# Minibinder design against CD-NTase-associated protein 12

The target was the CD-NTase-associated protein 12/Pycsar effector protein TIR domain-containing protein from Actinomycetes.

Target sequence: MDVERGSRLPSAGPSSRDIFVIHGRDEQVREPFFEFLRAVDLRPLEWEALVSGTGRTSPSLLDVVETALARAGAVVALLTPDDIVQLHPSLHQTGERTVETKPSLQPRPNVLVELGMALGICRDRTIIVEIGDLRPVADLGGINVIRFDGTEHTLGKLVQRLRSAGCPVDEGGNDWRSRRRFANLEAFGRKPE

Starting binder: NADERERRVKEGLRELLSPALEPLDDEGYAEAREEFRREFPADAAEIILDVFDEVAAEWRRRR

Structure prediction before any mutation:
């Protein structure tokens, strides 16, 4: 058994069913995504458990990277419209971009930090899922963001990205295709007010 | 190696933090910085805060 903790291990296998999920506070979104991952025979795990398990006294950031590479089939980041943000009006400049002059919605800062770490650790196996009307997160050149709307079309894109990341997706049956799982997510229509 | 992985993590963080920090004033930067210090293990927090401070300085120069 190759559980020895060497940096010489090959990349974590395409056979891994473990999917670390980065998410914010929107449980109405998180729960059906976990159910969807299970419906395609994958094992959703909390990304926070991976990072916080490194503790202060022993594991380093490198140990987190090695653990992720040894275990994860992929990382999925669920970007949900959790926070209302706006550049304060007293700081607006002439010609200020329209997105800055009105309130907008953005993922929690901690979600963005965790995604940034994932992109640095296992970029090719990190999948970004945007839900709802979000302030632009960055031009993530070369990374295909899935603008998820709960339809079979975007579910299919997610399955393809999981396969491209090397995950052993079970596409048999029709359970994972059900639109019902995501039919009424409030986040799809959330507005900053 | 460890230095290369830390560099790649800092690059990923910069990609995500730069747009997220743009709407913050000085007080917002200070609050976010302290929250990251509390929520992440110390060695991860150090890396995050290095990037956070670099991005904040860049935005300050642009304004």
């Amino acid at each position: 058994m190759d559980v020895e903790r060497g940096s010489r291990l090959p990349s974590a296998g395409p056979s891994s069913r473990d999917i670390f999920v980065i998410h914010g506070r929107d449980e109405q979104v998180r729960e059906p995504f976990f159910e969807f991952l299970r419906a395609v025979d994958l094992r959703p795990l909390e990304w926070e458990a991976l990072v916080s398990g490194t503790g202060r006294t022993s594991p380093s950031l490198l140990d987190v990277v090695e653990t992720a590479l040894a275990r994860a089939g992929a990382v999925v980041a669920l970007l949900t419209p959790d926070d209302i943000v706006q550049l304060h009006p007293s700081l607006h400049q002439t010609g200020e971009r329209t997105v800055e002059t009105k309130p907008s919605l953005q993922p929690r800062p901690n979600v963005l930090v965790e995604l940034g770490m994932a992109l640095g650790i296992c970029r090719d196996r990190t999948i970004i899922v945007e839900i709802g009307d979000l302030r632009p997160v960055a031009d993530l050149g070369g990374i295909n963001v899935i603008r998820f709307d709960g339809t079979e079309h975007t579910l299919g894109k997610l399955v393809q990205r999981l396969r491209s990341a090397g995950c052993p997706v079970d596409e048999g049956g029709n359970d994972w295709r059900s639109r019902r799982r995501f039919a009424n997510l409030e986040a799809f229509g959330r507005k900053p007010e | 190696n460890a230095d290369e992985r830390e560099r790649r993590v800092k690059e990923g963080l910069r990609e995500l933090l730069s747009p997220a920090l743009e709407p913050l004033d000085d007080e917002g930067y200070a609050e976010a910085r302290e929250e990251f210090r509390r929520e992440f293990p110390a060695d991860a927090a150090e890396i995050i805060l290095d990037v956070f401070d670099e991005v904040a300085a860049e935005w300050r120069r642009r304004r």

All structures and outcomes here were model predictions, and experiments might show otherwise.

1. Glycine in place of the binder's Glu39 was predicted to strongly disfavor complex formation. From helix 2, the glutamate had hydrogen-bonded to target Asn110, and without it the binder could not be placed reliably. Both the lost bond and glycine's tendency to loosen helices may have contributed. The starting design remained the reference.

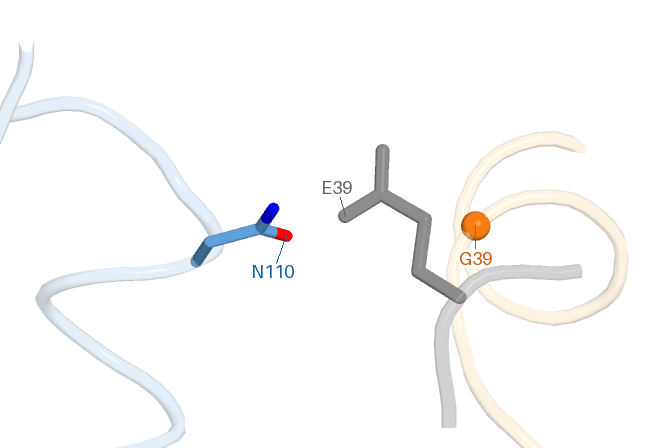
Glycine in place of Glu39 near target Asn110, with the old side chain gray, the new residue orange and the target blue. In every panel, a dashed line is a polar contact in that particular model; a bond that most other predictions lack is treated as absent in the text.

2. For predicted binding, glycine in place of Asn1 with alanine in place of Leu16 was highly beneficial. Position 1 made no lasting contact either way. In helix 1, Leu16 had touched target Leu112, Leu115 and Gly116; alanine kept only Leu115, while binder Leu17 reached target Leu112 and binder Phe40 reached target Met117. A smaller side chain may have let the helix settle better, though neither swap was tested alone. This candidate became the reference.

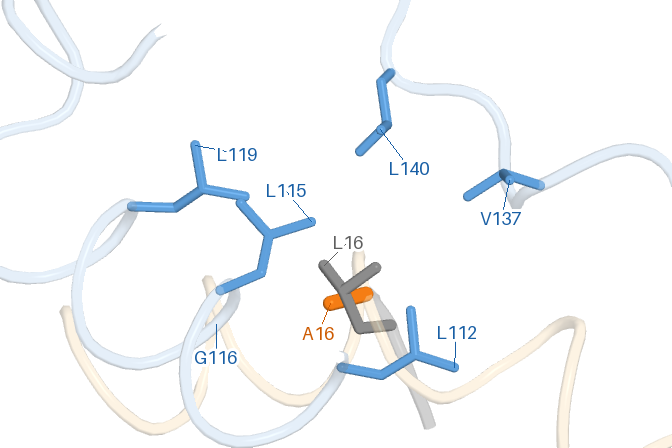
Alanine in place of Leu16, beside target Leu112, Leu115 and Gly116.

3. Glutamine in place of Leu17, arginine in place of Glu22 and lysine in place of Glu39 marked a large predicted regression from the reference. No dependable binding arrangement emerged. Leu17 had covered target Leu112 and Val113, Glu22 had paired with target Arg135, and Glu39 had rested against target Asn110. Lost hydrophobic contact and repulsion from Arg135 were plausible causes, but could not be separated.

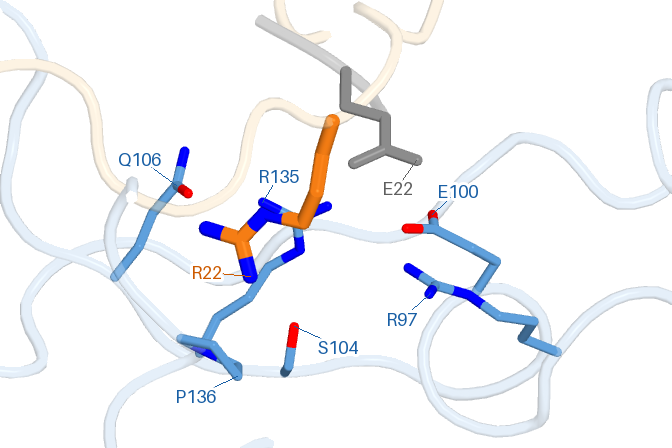
Arginine in place of Glu22, laid onto the earlier pose near target Arg97, Glu100 and Arg135.

4. In this model, leucine in place of Val9 appeared to leave the binder far worse at binding. The helix 1 valine had fitted among target Leu62, Met117 and Ile121. Leucine lost Ile121, and binder Glu35 lost its salt bridge to target Arg108. Since both side chains are hydrophobic, the trouble was probably size or shape.

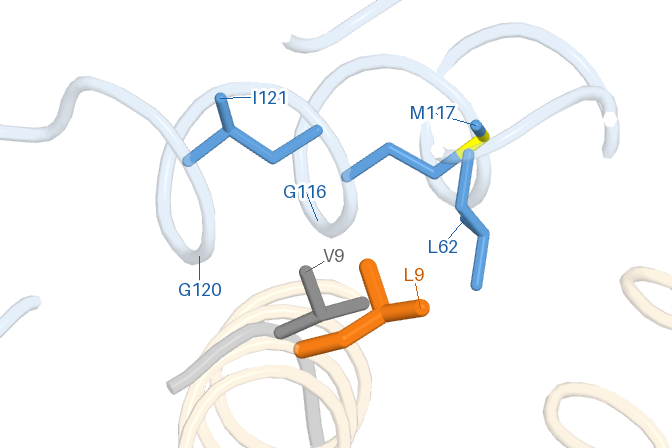
Leucine in place of Val9, among target Leu62, Met117 and Ile121.

5. Alanine in place of Arg5, leucine in place of Val9 and glutamate in place of Asp26 were computed to weigh heavily against complex formation. Alanine gave up salt bridges to target Asp63 and Glu66, Leu9 retained only target Met117, and position 26 stayed off the interface. The leucine had already been costly alone, so the other swaps' share was unclear.

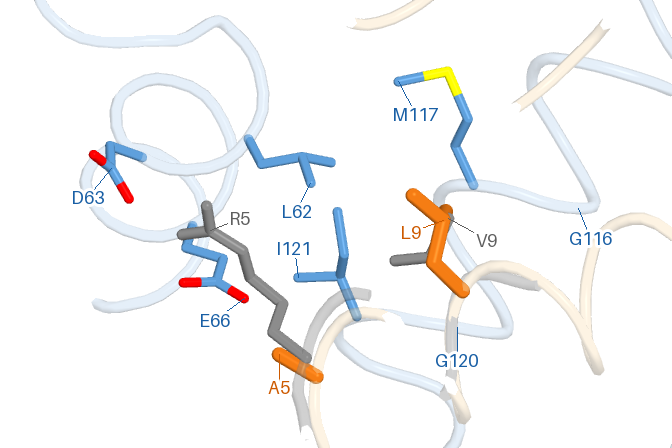
Leucine in place of Val9 and alanine in place of Arg5, with target Asp63, Glu66 and Met117.

6. For modelled binding, isoleucine in place of Arg63 was harmful. The terminal arginine had only grazed target Leu87, Leu91 and Gln93, and isoleucine made no persistent contact. Elsewhere, binder Glu35 parted from target Arg108 and Asn110, but the faint local contacts did little to explain the result.

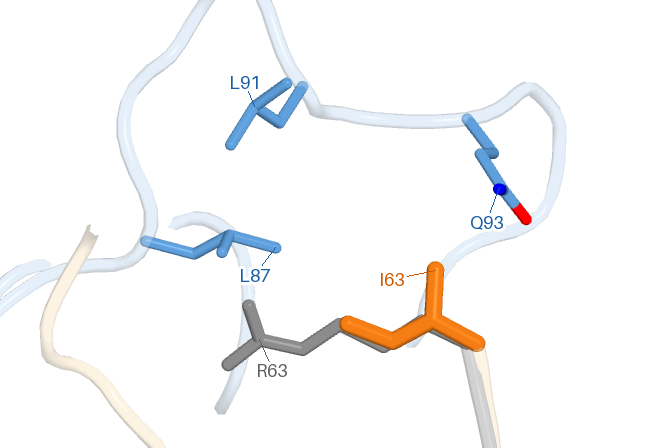
Isoleucine in place of Arg63, near target Leu87, Leu91 and Gln93.

7. Leucine in place of Ala44 was a predicted improvement on the reference. From helix 3, alanine had reached only target Leu61, whereas leucine also met Val51 and Met117. Fuller coverage of this hydrophobic patch apparently outweighed the loss of binder Arg5's salt bridges to target Asp63 and Glu66. The swap was carried forward.

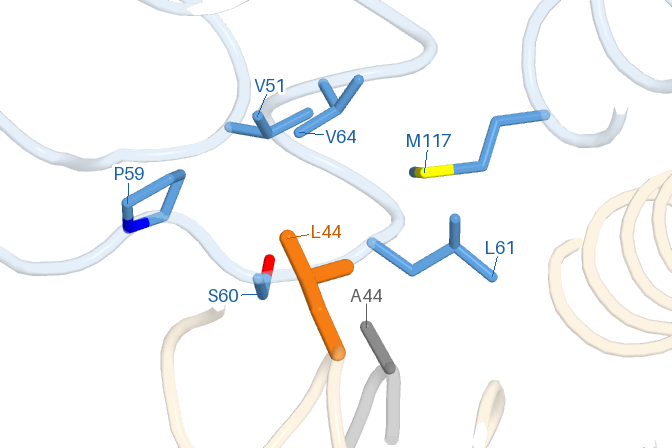
Leucine in place of Ala44, with target Val51, Leu61 and Met117.

8. Isoleucine in place of Phe40, threonine in place of Ile47 and glutamine in place of Arg62 left the modelled binder much worse at binding. The loop residue Phe40 had lain against target Val51, Val113 and Glu114; in helix 3, Ile47 had touched target Leu61 and Arg62 had brushed target Gln93. None of the replacements held a contact, suggesting that lost nonpolar packing was the cost.

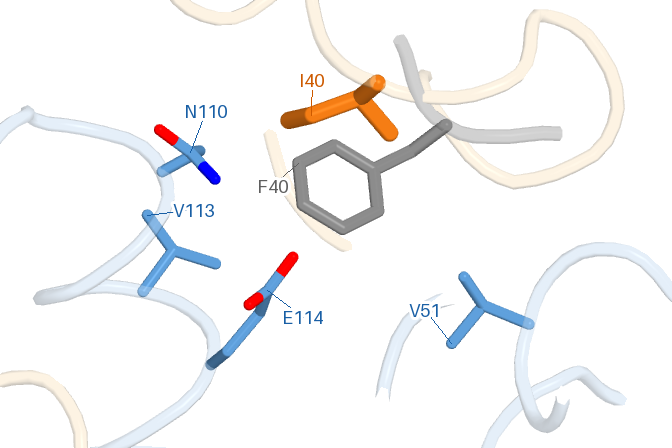
Isoleucine in place of Phe40, near target Val51, Val113 and Glu114.

9. Isoleucine in place of Glu15 likely disfavored complex formation, according to the prediction. A salt bridge from helix 1 to target Arg123 gave way to glancing contacts with that residue and target Leu119, Ala138 and Leu140. The charge pair seemed worth more than a hydrophobic group that found little to lean on.

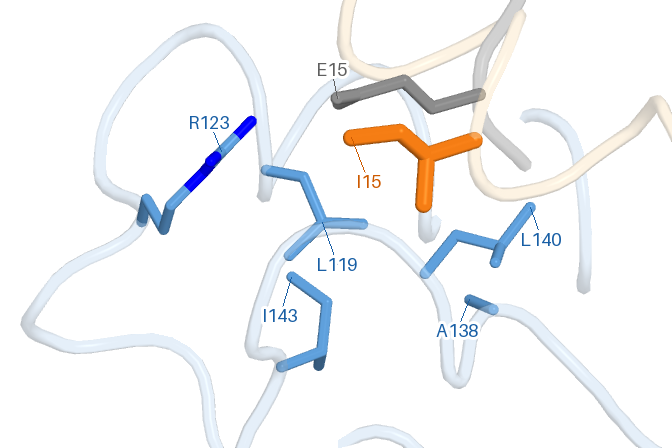
Isoleucine in place of Glu15, beside target Leu119, Arg123 and Leu140.

10. For expected binding, serine in place of Leu13, isoleucine in place of Glu15 and glutamine in place of Pro19 were very harmful. The complex could not be modelled with confidence. Leu13 had covered target Val113 and Gly116, while Pro19 had touched target Val137 and hydrogen-bonded through its backbone to target Arg135. Polar replacements here may have compounded the loss of Glu15's salt bridge.

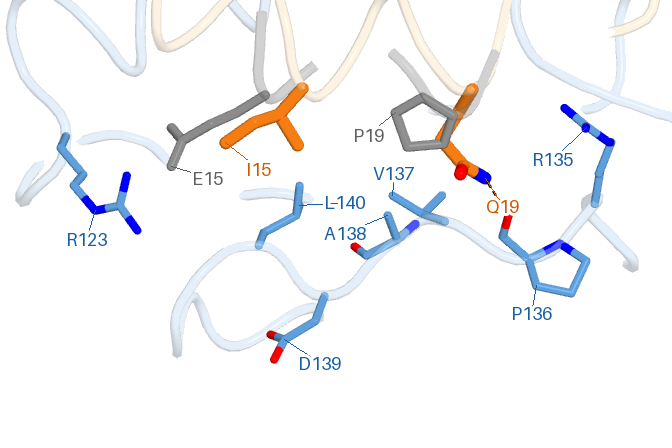
Glutamine in place of Pro19 and isoleucine in place of Glu15, with target Arg123, Arg135 and Val137.

11. Valine in place of Arg5, isoleucine in place of Leu13 and methionine in place of Pro23 brought essentially no predicted change from the reference. Val5 kept target Val65, Ile13 added target Met117 to leucine's contacts, and Met23 kept the loop against target Val85, Gln86 and Arg135. Preserved packing probably explained the tolerance. The swaps were not retained.

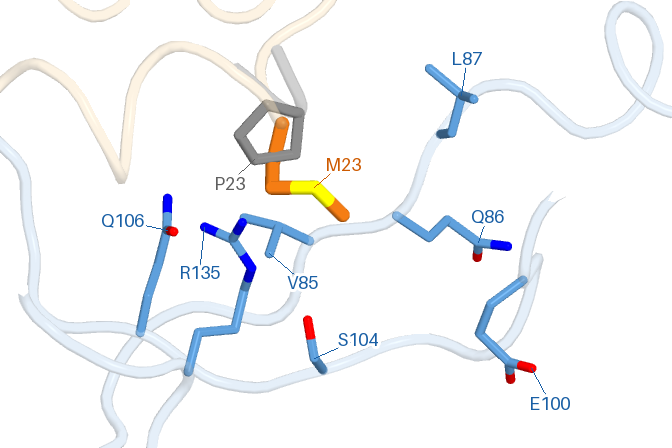
Methionine in place of Pro23, near target Val85, Gln86 and Arg135.

12. In this model, tryptophan in place of Phe40 and glutamate in place of Asp43 appeared to make binding far worse. Tryptophan kept the old ring's contacts, reached target Met117 and hydrogen-bonded to target Asn110. In helix 3, where aspartate had skimmed target Ser60, glutamate hydrogen-bonded to it and to the backbone of target Leu61. These added contacts did not explain the decline, and the reference stood.

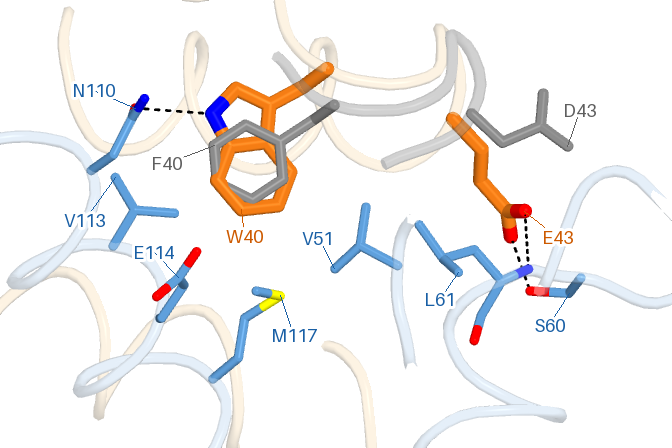
Tryptophan in place of Phe40 and glutamate in place of Asp43, with target Ser60, Leu61, Asn110 and Met117.

13. Leucine in place of Ala32, together with tryptophan in place of Phe40 and glutamate in place of Asp43, was predicted to favor complex formation. Trp40 and Glu43 made the same hydrogen bonds as in candidate 12, from which only Leu32 set this sequence apart. Like alanine, this helix 2 leucine touched just target Pro109, but it may have covered the ring more fully. Its value without the other swaps was untested, and all three entered the reference.

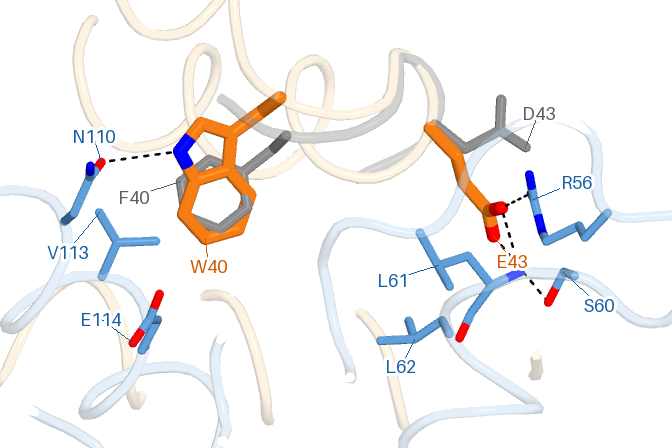
Tryptophan in place of Phe40 and glutamate in place of Asp43, with target Ser60, Leu61, Asn110 and Val113.

14. For computed binding, leucine in place of Ala16, methionine in place of Trp40 and phenylalanine in place of Glu43 were severely harmful. No trustworthy placement was found. The swaps restored bulk beside target Leu115 and removed the side chains that had hydrogen-bonded to target Asn110, Ser60 and Leu61. Any of these could have been responsible.

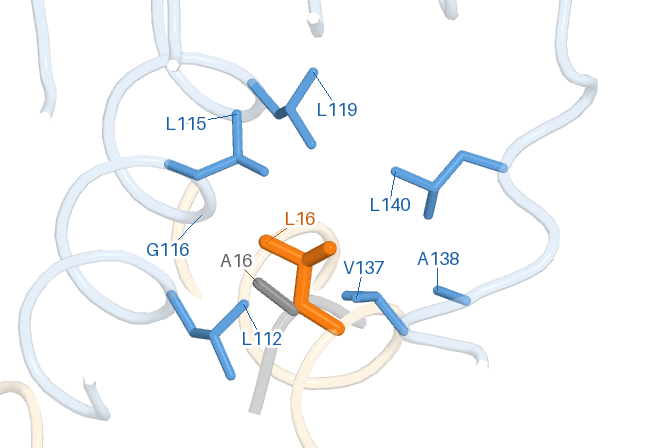
Leucine in place of Ala16, beside target Leu112, Leu115 and Gly116.

15. Glutamate in place of Val9, alanine in place of Gly12 and lysine in place of Glu43 gave a steep predicted regression from the reference. The binder's position became uncertain. Possible causes included a charge against target Met117 and Ile121, crowding where Gly12 had skimmed target Gly116, Leu119 and Gly120, and the loss of Glu43's hydrogen bonds.

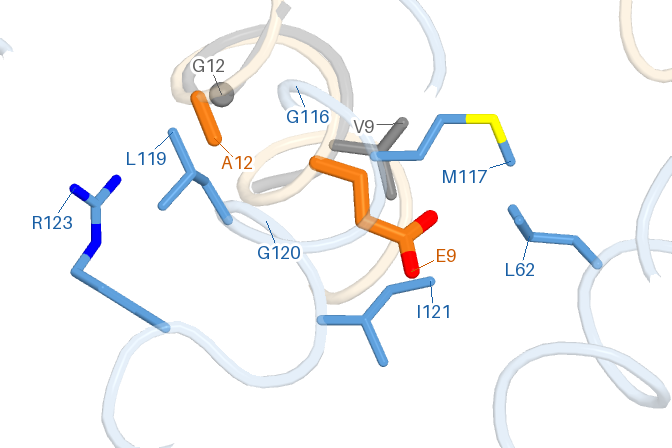
Glutamate in place of Val9 and alanine in place of Gly12, laid onto the earlier pose near target Met117, Gly120 and Ile121.

Candidate 13 was the best overall, predicted to bind far better than the start. It carried Gly1, Ala16, Leu32, Trp40, Glu43 and Leu44.

Final binder: GADERERRVKEGLREALSPALEPLDDEGYAELREEFRREWPAELAEIILDVFDEVAAEWRRRR

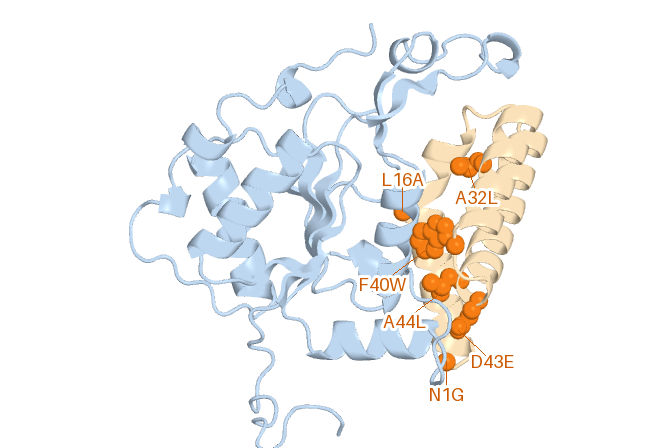
The final complex, with the target pale blue, the binder pale orange and side chains that differ from the start as orange spheres.

The predictions favored a closely sized hydrophobic face over the target's Pro109 to Ile121 stretch. On the binder, that meant valine at 9, aliphatic residues at 13 and 17, probably a small residue at 16, and aromatic rings at 36 and 40. Leucine at 44 added coverage of target Val51 and Met117, while the Trp40 and Glu43 pair was favored only alongside Leu32.

Around that face, the predictions favored an acid at binder position 15 for target Arg123 and, less certainly, at 22 for target Arg135. They argued against leucine at 9, glycine at 39 and isoleucine at 15 or 63. On the weaker evidence of combined swaps, they also discouraged polar residues in the hydrophobic face and reversed charges at its rim.